The surface this binder covers runs across several strands of a bacterial SHS2 domain-containing protein and onto the helices and loops beside them, mixing aromatic rings with charged and polar groups.

The target's sequence is: MLKRGLSKKGLVGLDIGSSSVKAVELQGKGNNIQLVSLGYESLPEDSIVDGQIMELNNVSNAVQNIFRSNQMKTERVAAGVSGNSVIVKNIVVPQMSEEELEESIEWHAEEHIPFDITDVSLDYQITGNGADALHVLMAACKREKVSNIRQAIQLAGKEPAVIDVDAFALQNCYEVNYRPQPGDVVALLNIGASTMNINILNGVRSVFTRDVSVGGSQYTSLLQKELGLTFDQAEAVKRGMQLPDGVEQTQISSIMETVSEILGLEIQKTMDFYRATADDNEATVHRILISGGGSKLPGLRDYLAKRFEMQVEVFDPFRQITVDARKFDPDYMREVVPEMAVAVGLALRGVDVR

The binder, a helical miniprotein of 80 residues, starts as: ETKEEKEYEKDYARLYMILEFVLGGNGVSSNKDIDEIFDNNFDELYDLYARRKKEGTSMTKVLKELKEVVKDDIEEKLAQ

Co-folded model of the target and the binder:
Amino acid sequence: MLKRGLSKKGLVGLDIGSSSVKAVELQGKGNNIQLVSLGYESLPEDSIVDGQIMELNNVSNAVQNIFRSNQMKTERVAAGVSGNSVIVKNIVVPQMSEEELEESIEWHAEEHIPFDITDVSLDYQITGNGADALHVLMAACKREKVSNIRQAIQLAGKEPAVIDVDAFALQNCYEVNYRPQPGDVVALLNIGASTMNINILNGVRSVFTRDVSVGGSQYTSLLQKELGLTFDQAEAVKRGMQLPDGVEQTQISSIMETVSEILGLEIQKTMDFYRATADDNEATVHRILISGGGSKLPGLRDYLAKRFEMQVEVFDPFRQITVDARKFDPDYMREVVPEMAVAVGLALRGVDVR
Amino acid sequence: ETKEEKEYEKDYARLYMILEFVLGGNGVSSNKDIDEIFDNNFDELYDLYARRKKEGTSMTKVLKELKEVVKDDIEEKLAQ
């Protein structure tokens, strides 16, 4: 599941979200990484429910379309998983060789994961090697979830070469683009249509993750319910594009604030959980970076900055990745940047970042 | 804060996240519903969790027992 710098063959980072599929292809190495291709394809409603692909053909067709429309030549794909079928743990094990760890990791994992070990796909990475102990980042995902995503990719005629955790894809994207130092403690929030992924990082080290079933669709739903709007009308209102006849801006603002409060409460809960469970020596979160389609919601950034009394920025997944303005229109890139962080993070698995 | 208050806050956070995981895995992923179930069953959930933590019970067994505590709540939410 966790892989870095795997192959010189191409690798497309494929973010399969509940409302859309995003794809990114990168090339280069080290400090010279550049964007090769980038695509976006909408998914029909209910194609994915609670992170589970319910309509394999809808997802498979979207994957085929995004590759064809963007002339992506490689068939190798890195895709992500998130939600309540995934567990991530930093564990400490006795000092041992890598061979000994590989032979014993399932044994150590059984004490830390809430699944029968036979029902999960398990992967790990050594993150620290001390005199007395190894620090290991472990990730476990239900095999059925991994199989579900692999099937959709294979049905599209593509090779599911890497399956990664969405939160770690975001982490990879953050590491490459922001090159943080120890003591830089940020909360990365990826706000999708139905899910918000939260990863609190101290430097490059993930210290807390949580996936929450709330996102941009709650704005849409509440607008429809309270104002009697169609889905298309609510989507347009949510984006600040039009004011429907008979609706006042104050009604819209009140509803948007109500849902922003729901997001704020879940973020606060995450901050509180981090504080409660963190070592006394861990620094506090001092900055929030937001990504995903939800990061474009009018007023959300300012609301979060005020609520948490800290700097809130839109995450830039291309901050240290070259984008050729002759090939990629700058206005288009500005439009899509917030939605591409996970896809970029997944694509980075196919690039030698050292 | 006292040592007991810090440990309580830590256990509270862990229990909530464990229940969130259990409920999500059984089709209850709305945070409103999760909060409702957690609050309505808190005393029983916490007493069970604290006892099993002292006993050193495996997380797999703890999860099965926590699921049983909220089984009827899960069925109610799935029926809408």

All structures and binding effects described here are computed predictions, not experimental findings. Each round alters the parent, the best design so far.

Round 1 makes the substitution F21H in the binder's first helix, where Phe21 rests against the target's Asn84, Pro114 and Phe115. Put simply, the binder is predicted to hold more tightly, and F21H is kept. His21 retains the contacts with Pro114 and Phe115, reaches target Ile87 and hydrogen-bonds to the backbone of target Val86. A polar ring may suit a site where backbone groups lie among hydrophobic side chains.

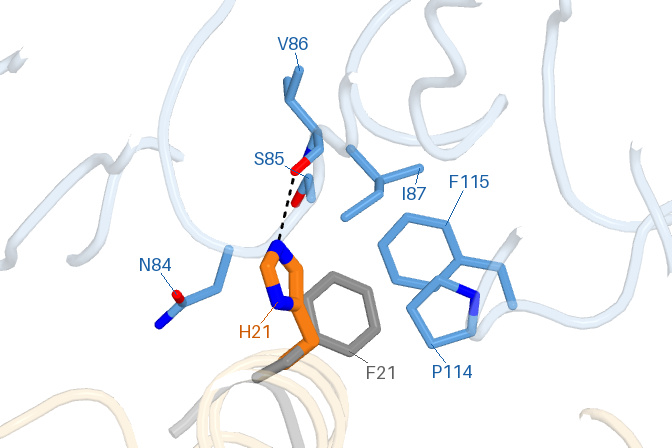
F21H near target Asn84, Val86, Ile87, Pro114 and Phe115, with the old side chain gray, the new one orange and target residues blue. Here and below, any dashes link polar atoms that lie close in one sampled model; the description keeps to bonds found in a majority of the models.

Round 2 tries M17V in the same helix, where Met17 lies against the target's Phe208 and Phe273. Predicted binding moves sharply downward, and the parent stays. The variant cannot be placed reliably on the target. Valine, short and branched, probably cannot reach both rings as flexible methionine does.

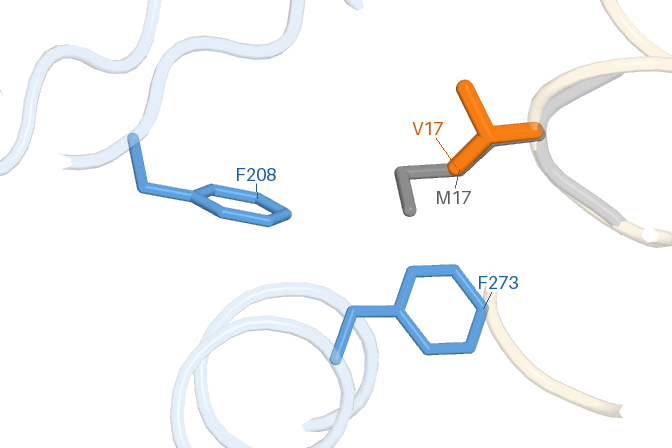
M17V laid onto the parent's pose, with target Phe208 and Phe273.

Round 3 reverses a charge with E9K, at a first-helix position that only grazes target Ala276. The modelled effect on binding is favorable, and E9K is carried forward. Lys9 makes the same marginal contact, so contacts do not explain the gain; longer-range electrostatics may contribute.

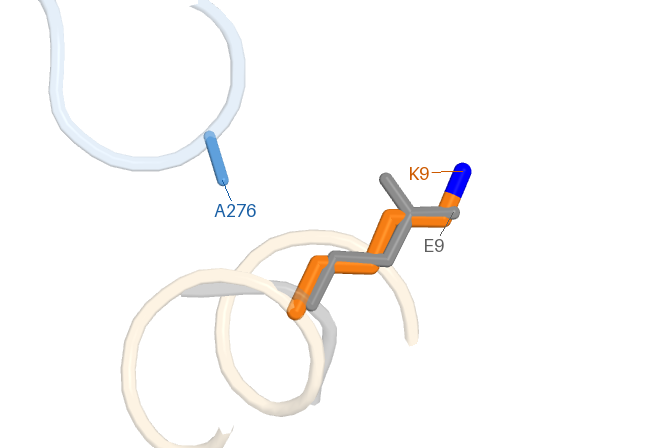
E9K beside target Ala276.

Round 4 pairs E20T with G25E in the first helix. Binder Glu20 forms a salt bridge with target Arg210, while Gly25 skims target Asn84. For this binder, the pair is predicted to hinder binding severely, and it is dropped. No dependable pose emerges. Losing the salt bridge or crowding the glycine's site could each be responsible.

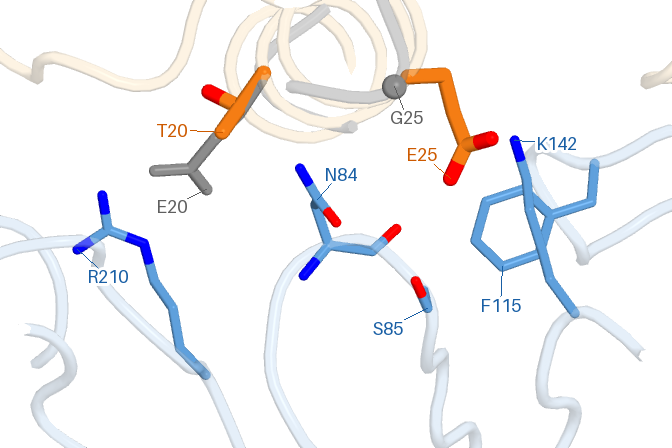
E20T and G25E laid onto the parent's pose, with target Asn84, Lys142 and Arg210.

Round 5 combines I18T and N26E, also in the first helix. Ile18 brushes target Pro114, and Asn26 has no lasting contact. As a result of the pair, predicted affinity is gained, and both join the parent. Neither new side chain engages the target steadily, but binder Val22 now meets Pro114, and the backbone of binder Val28 hydrogen-bonds to target Asn84. The helix may settle differently, though neither substitution can be credited alone.

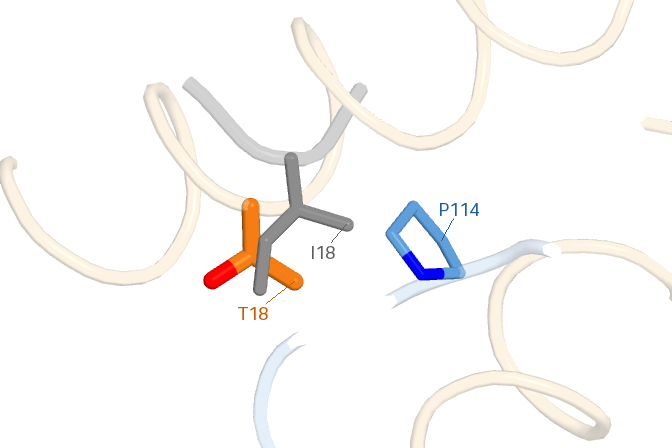
I18T beside target Pro114.

Round 6 introduces H21E and G25M. In the parent, His21 leans on target Ile87, and the Gly25 backbone hydrogen-bonds to target Lys142. The computed consequence for complex formation is a loss, so neither is kept. Both contacts survive; Glu21 adds a salt bridge to target Lys89, and Met25 lies against the target's Ser85, Ile87, Phe115 and Lys142. However, binder Glu20 and Val28 lose their backbone hydrogen bonds to target Asn84, and binder Met59 leaves target Glu111. The local gains seem to cost a better fit elsewhere.

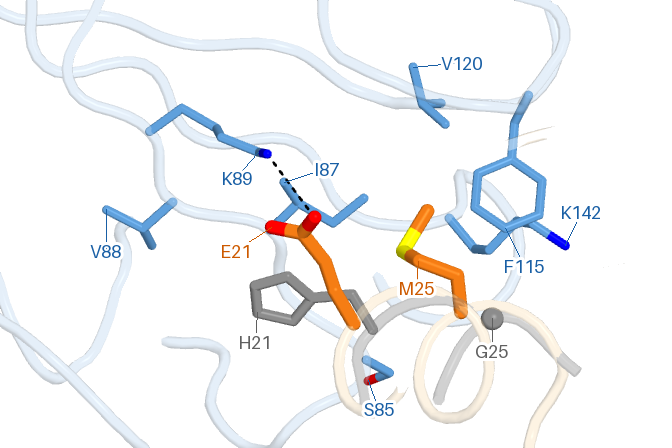
H21E and G25M with target Ser85, Ile87, Lys89, Phe115 and Lys142.

Round 7 removes a charge with D11N, at a first-helix position lacking any steady partner on the target. In short, the binder is expected to stick about as before, and the parent stands. Asn11 is equally unengaged, which probably explains the indifference.

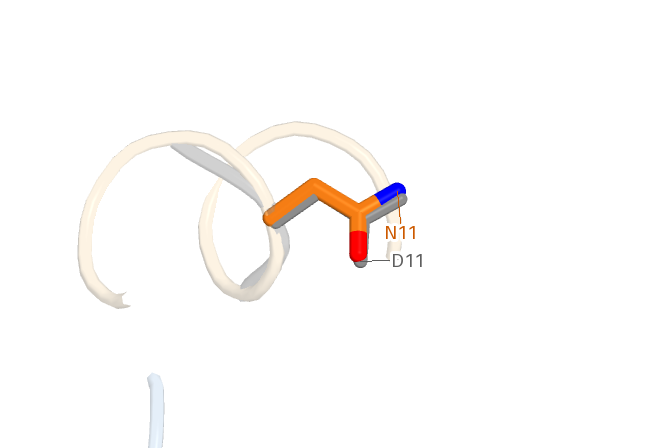
D11N, with no target residue near enough to be drawn.

Round 8 alters binder loops with S29T and S58T. The Ser29 backbone hydrogen-bonds to target Ser213, and Ser58 just reaches target Glu111. Predicted binding shows no clear movement either way, and the pair is set aside. Thr29 keeps the backbone bond and adds a hydrogen bond to target Asp50, while Thr58 has no steady contact and binder Asn31 loses its bond to the Ser213 backbone. These changes may cancel.

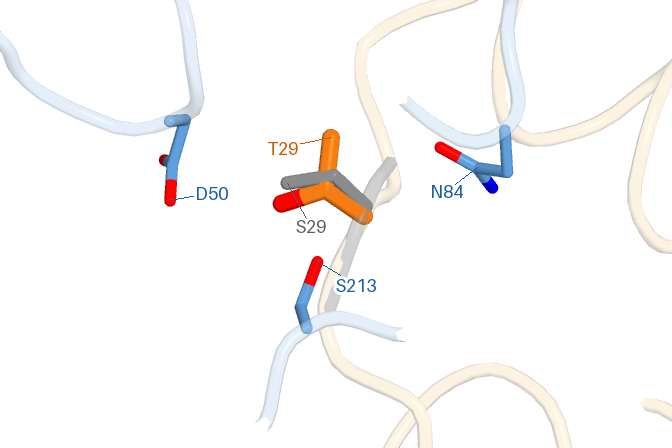
S29T with target Asp50, Asn84 and Ser213.

Round 9 tests K10R and S30D. Binder Lys10 lightly touches the target's Ala276 and Thr277, as binder Ser30 does target Ser213. The modelled effect on binding is essentially null, leaving the parent unchanged. Arg10 hydrogen-bonds to the Ala276 backbone, and Asp30 remains peripheral. A bond at the rim, where water competes, may be worth little.

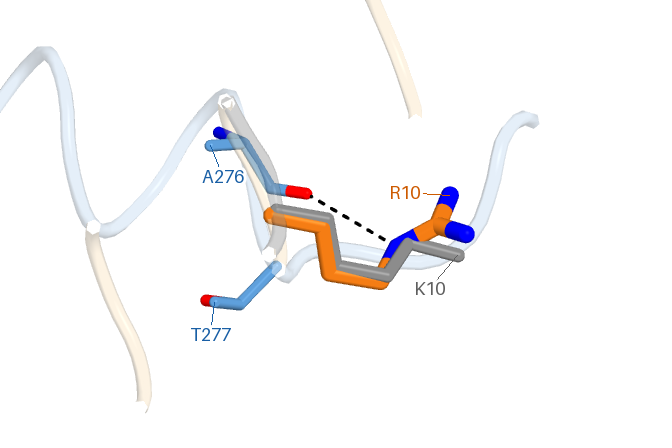
K10R with target Ala276 and Thr277.

Round 10 brings E20P and L23Q to the first helix. Besides pairing with target Arg210, Glu20 lies against target Asn84 and hydrogen-bonds to it through its own backbone; Leu23 only grazes Asn84. These substitutions are predicted to hinder binding greatly and are discarded. The complex has no trustworthy arrangement. Proline removes the charge and tends to disrupt helices, making it the likelier cause, although it is not tested alone.

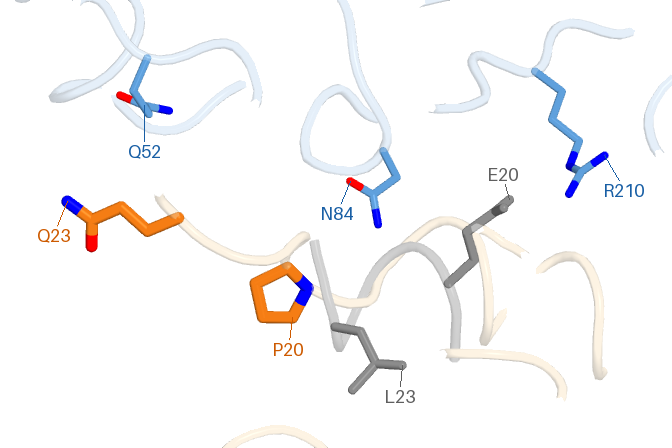
E20P and L23Q laid onto the parent's pose, with target Gln52, Asn84 and Arg210.

Round 11 makes M17Y, replacing the methionine that spans the target's Phe208 and Phe273. As a result, predicted affinity is lost, and Met17 stays. Tyr17 touches Phe208 and hydrogen-bonds to the backbone of target Thr209, but contact with Phe273 disappears both here and at binder Tyr12. The rigid ring apparently fits this site less well than a flexible chain.

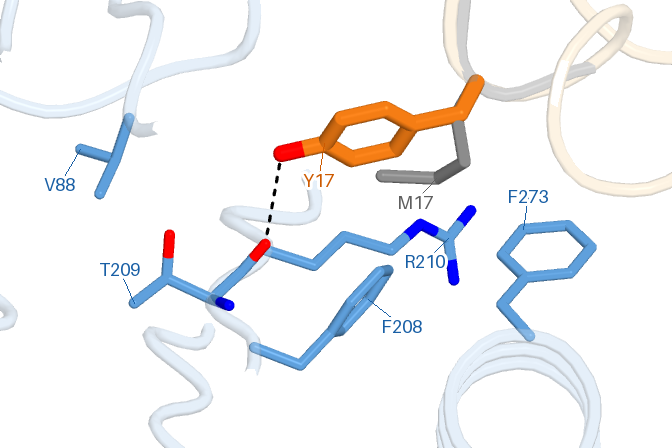
M17Y with target Phe208, Thr209 and Phe273.

Round 12 couples L23A with L63Y. Binder Leu23 skims target Asn84, and Leu63, in the binder's third helix, rests on target Pro114. For complex formation, the prediction is no real difference, and the parent is retained. Ala23 has no steady contact, whereas Tyr63 spreads across the target from Glu111 to Pro114 and hydrogen-bonds to the Glu111 backbone. Binder His21 also meets Asn84, and binder Ser58 bonds to Glu111. The richer contacts do not explain the flat outcome.

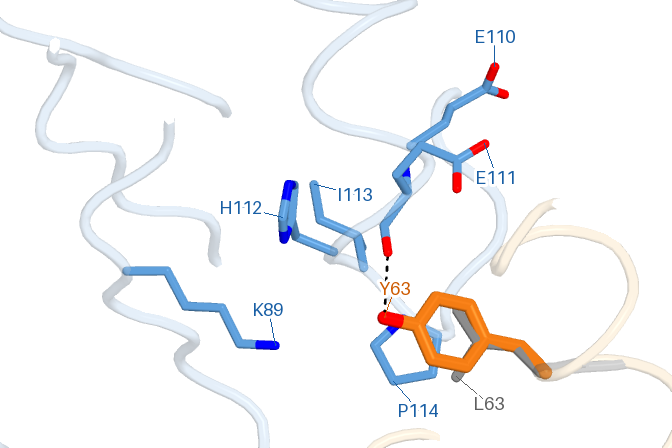
L63Y with target Glu111, His112, Ile113 and Pro114.

Round 13 applies N31P and L63G. Asn31, at the start of the binder's second helix, touches target Val212 and Glu266 and hydrogen-bonds to the target's Ser213 backbone; Leu63 sits on target Pro114. Simply put, the binder is predicted to stick more tightly, and both substitutions are kept. Pro31 fits against the target's Ser213, Val214 and Glu266, although binder Ser29 loses its bond to Ser213. Gly63 hardly reaches Pro114, but binder Thr18 now rests there, and binder Met59 gains contact with target His112 and a backbone-to-backbone hydrogen bond with target Glu110. Proline may steady the start of its helix while glycine allows a closer approach, but their shares cannot be separated.

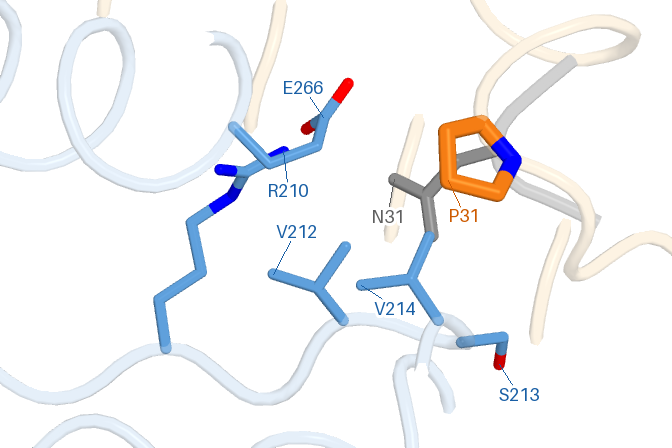
N31P with target Val212, Ser213, Val214 and Glu266.

Round 14 combines Y16I and G63K. Tyr16, in the first helix, lies against the target's Lys269 and Phe273 and hydrogen-bonds to Lys269; Gly63 brushes target Pro114. Computed binding turns steeply downward, and the parent stays. Ile16 keeps only Phe273. Lys63 contacts Pro114, but binder Thr18 loses that contact, and binder Glu20 lets go of target Asn84. Either the missing tyrosine or the new lysine could unseat the first helix.

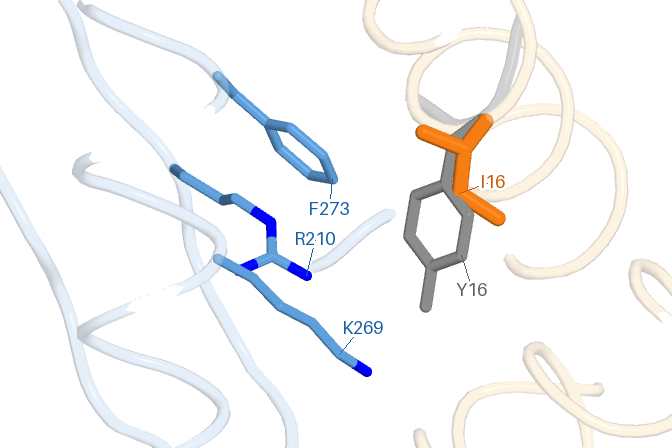
Y16I with target Arg210, Lys269 and Phe273.

The best design overall comes from round 13. It carries E9K, I18T, F21H, N26E, N31P and L63G, has a confidently modelled interface, and is predicted to bind far better than the start.

Its sequence is: ETKEEKEYKKDYARLYMTLEHVLGGEGVSSPKDIDEIFDNNFDELYDLYARRKKEGTSMTKVGKELKEVVKDDIEEKLAQ

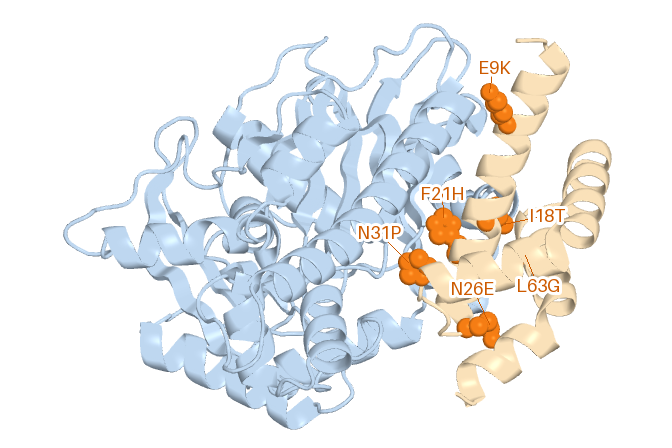
The whole final complex, with the target pale blue, the binder pale orange and side chains that differ from the start as orange spheres.

Against this target, the predictions favor an interface centered on the binder's first helix. Position 17 wants a flexible hydrophobic chain such as methionine across target Phe208 and Phe273. Position 21 prefers histidine to phenylalanine beside target Ile87. Paired substitutions suggest, less directly, keeping tyrosine at 16 for target Lys269 and Phe273, glutamate at 20 for target Arg210 and Asn84, and glycine at 25 near target Lys142.

Around that core, the predictions favor the binder's Lys9, Thr18 together with Glu26, and Pro31 together with Gly63. In this setting, binder Met59 and Thr60 form backbone hydrogen bonds along the target stretch from Glu110 to Phe115. The predictions argue against valine or tyrosine at 17, against combinations that remove binder Tyr16 or Glu20, and against adding side-chain contacts at the expense of the backbone hydrogen bonds to target Asn84.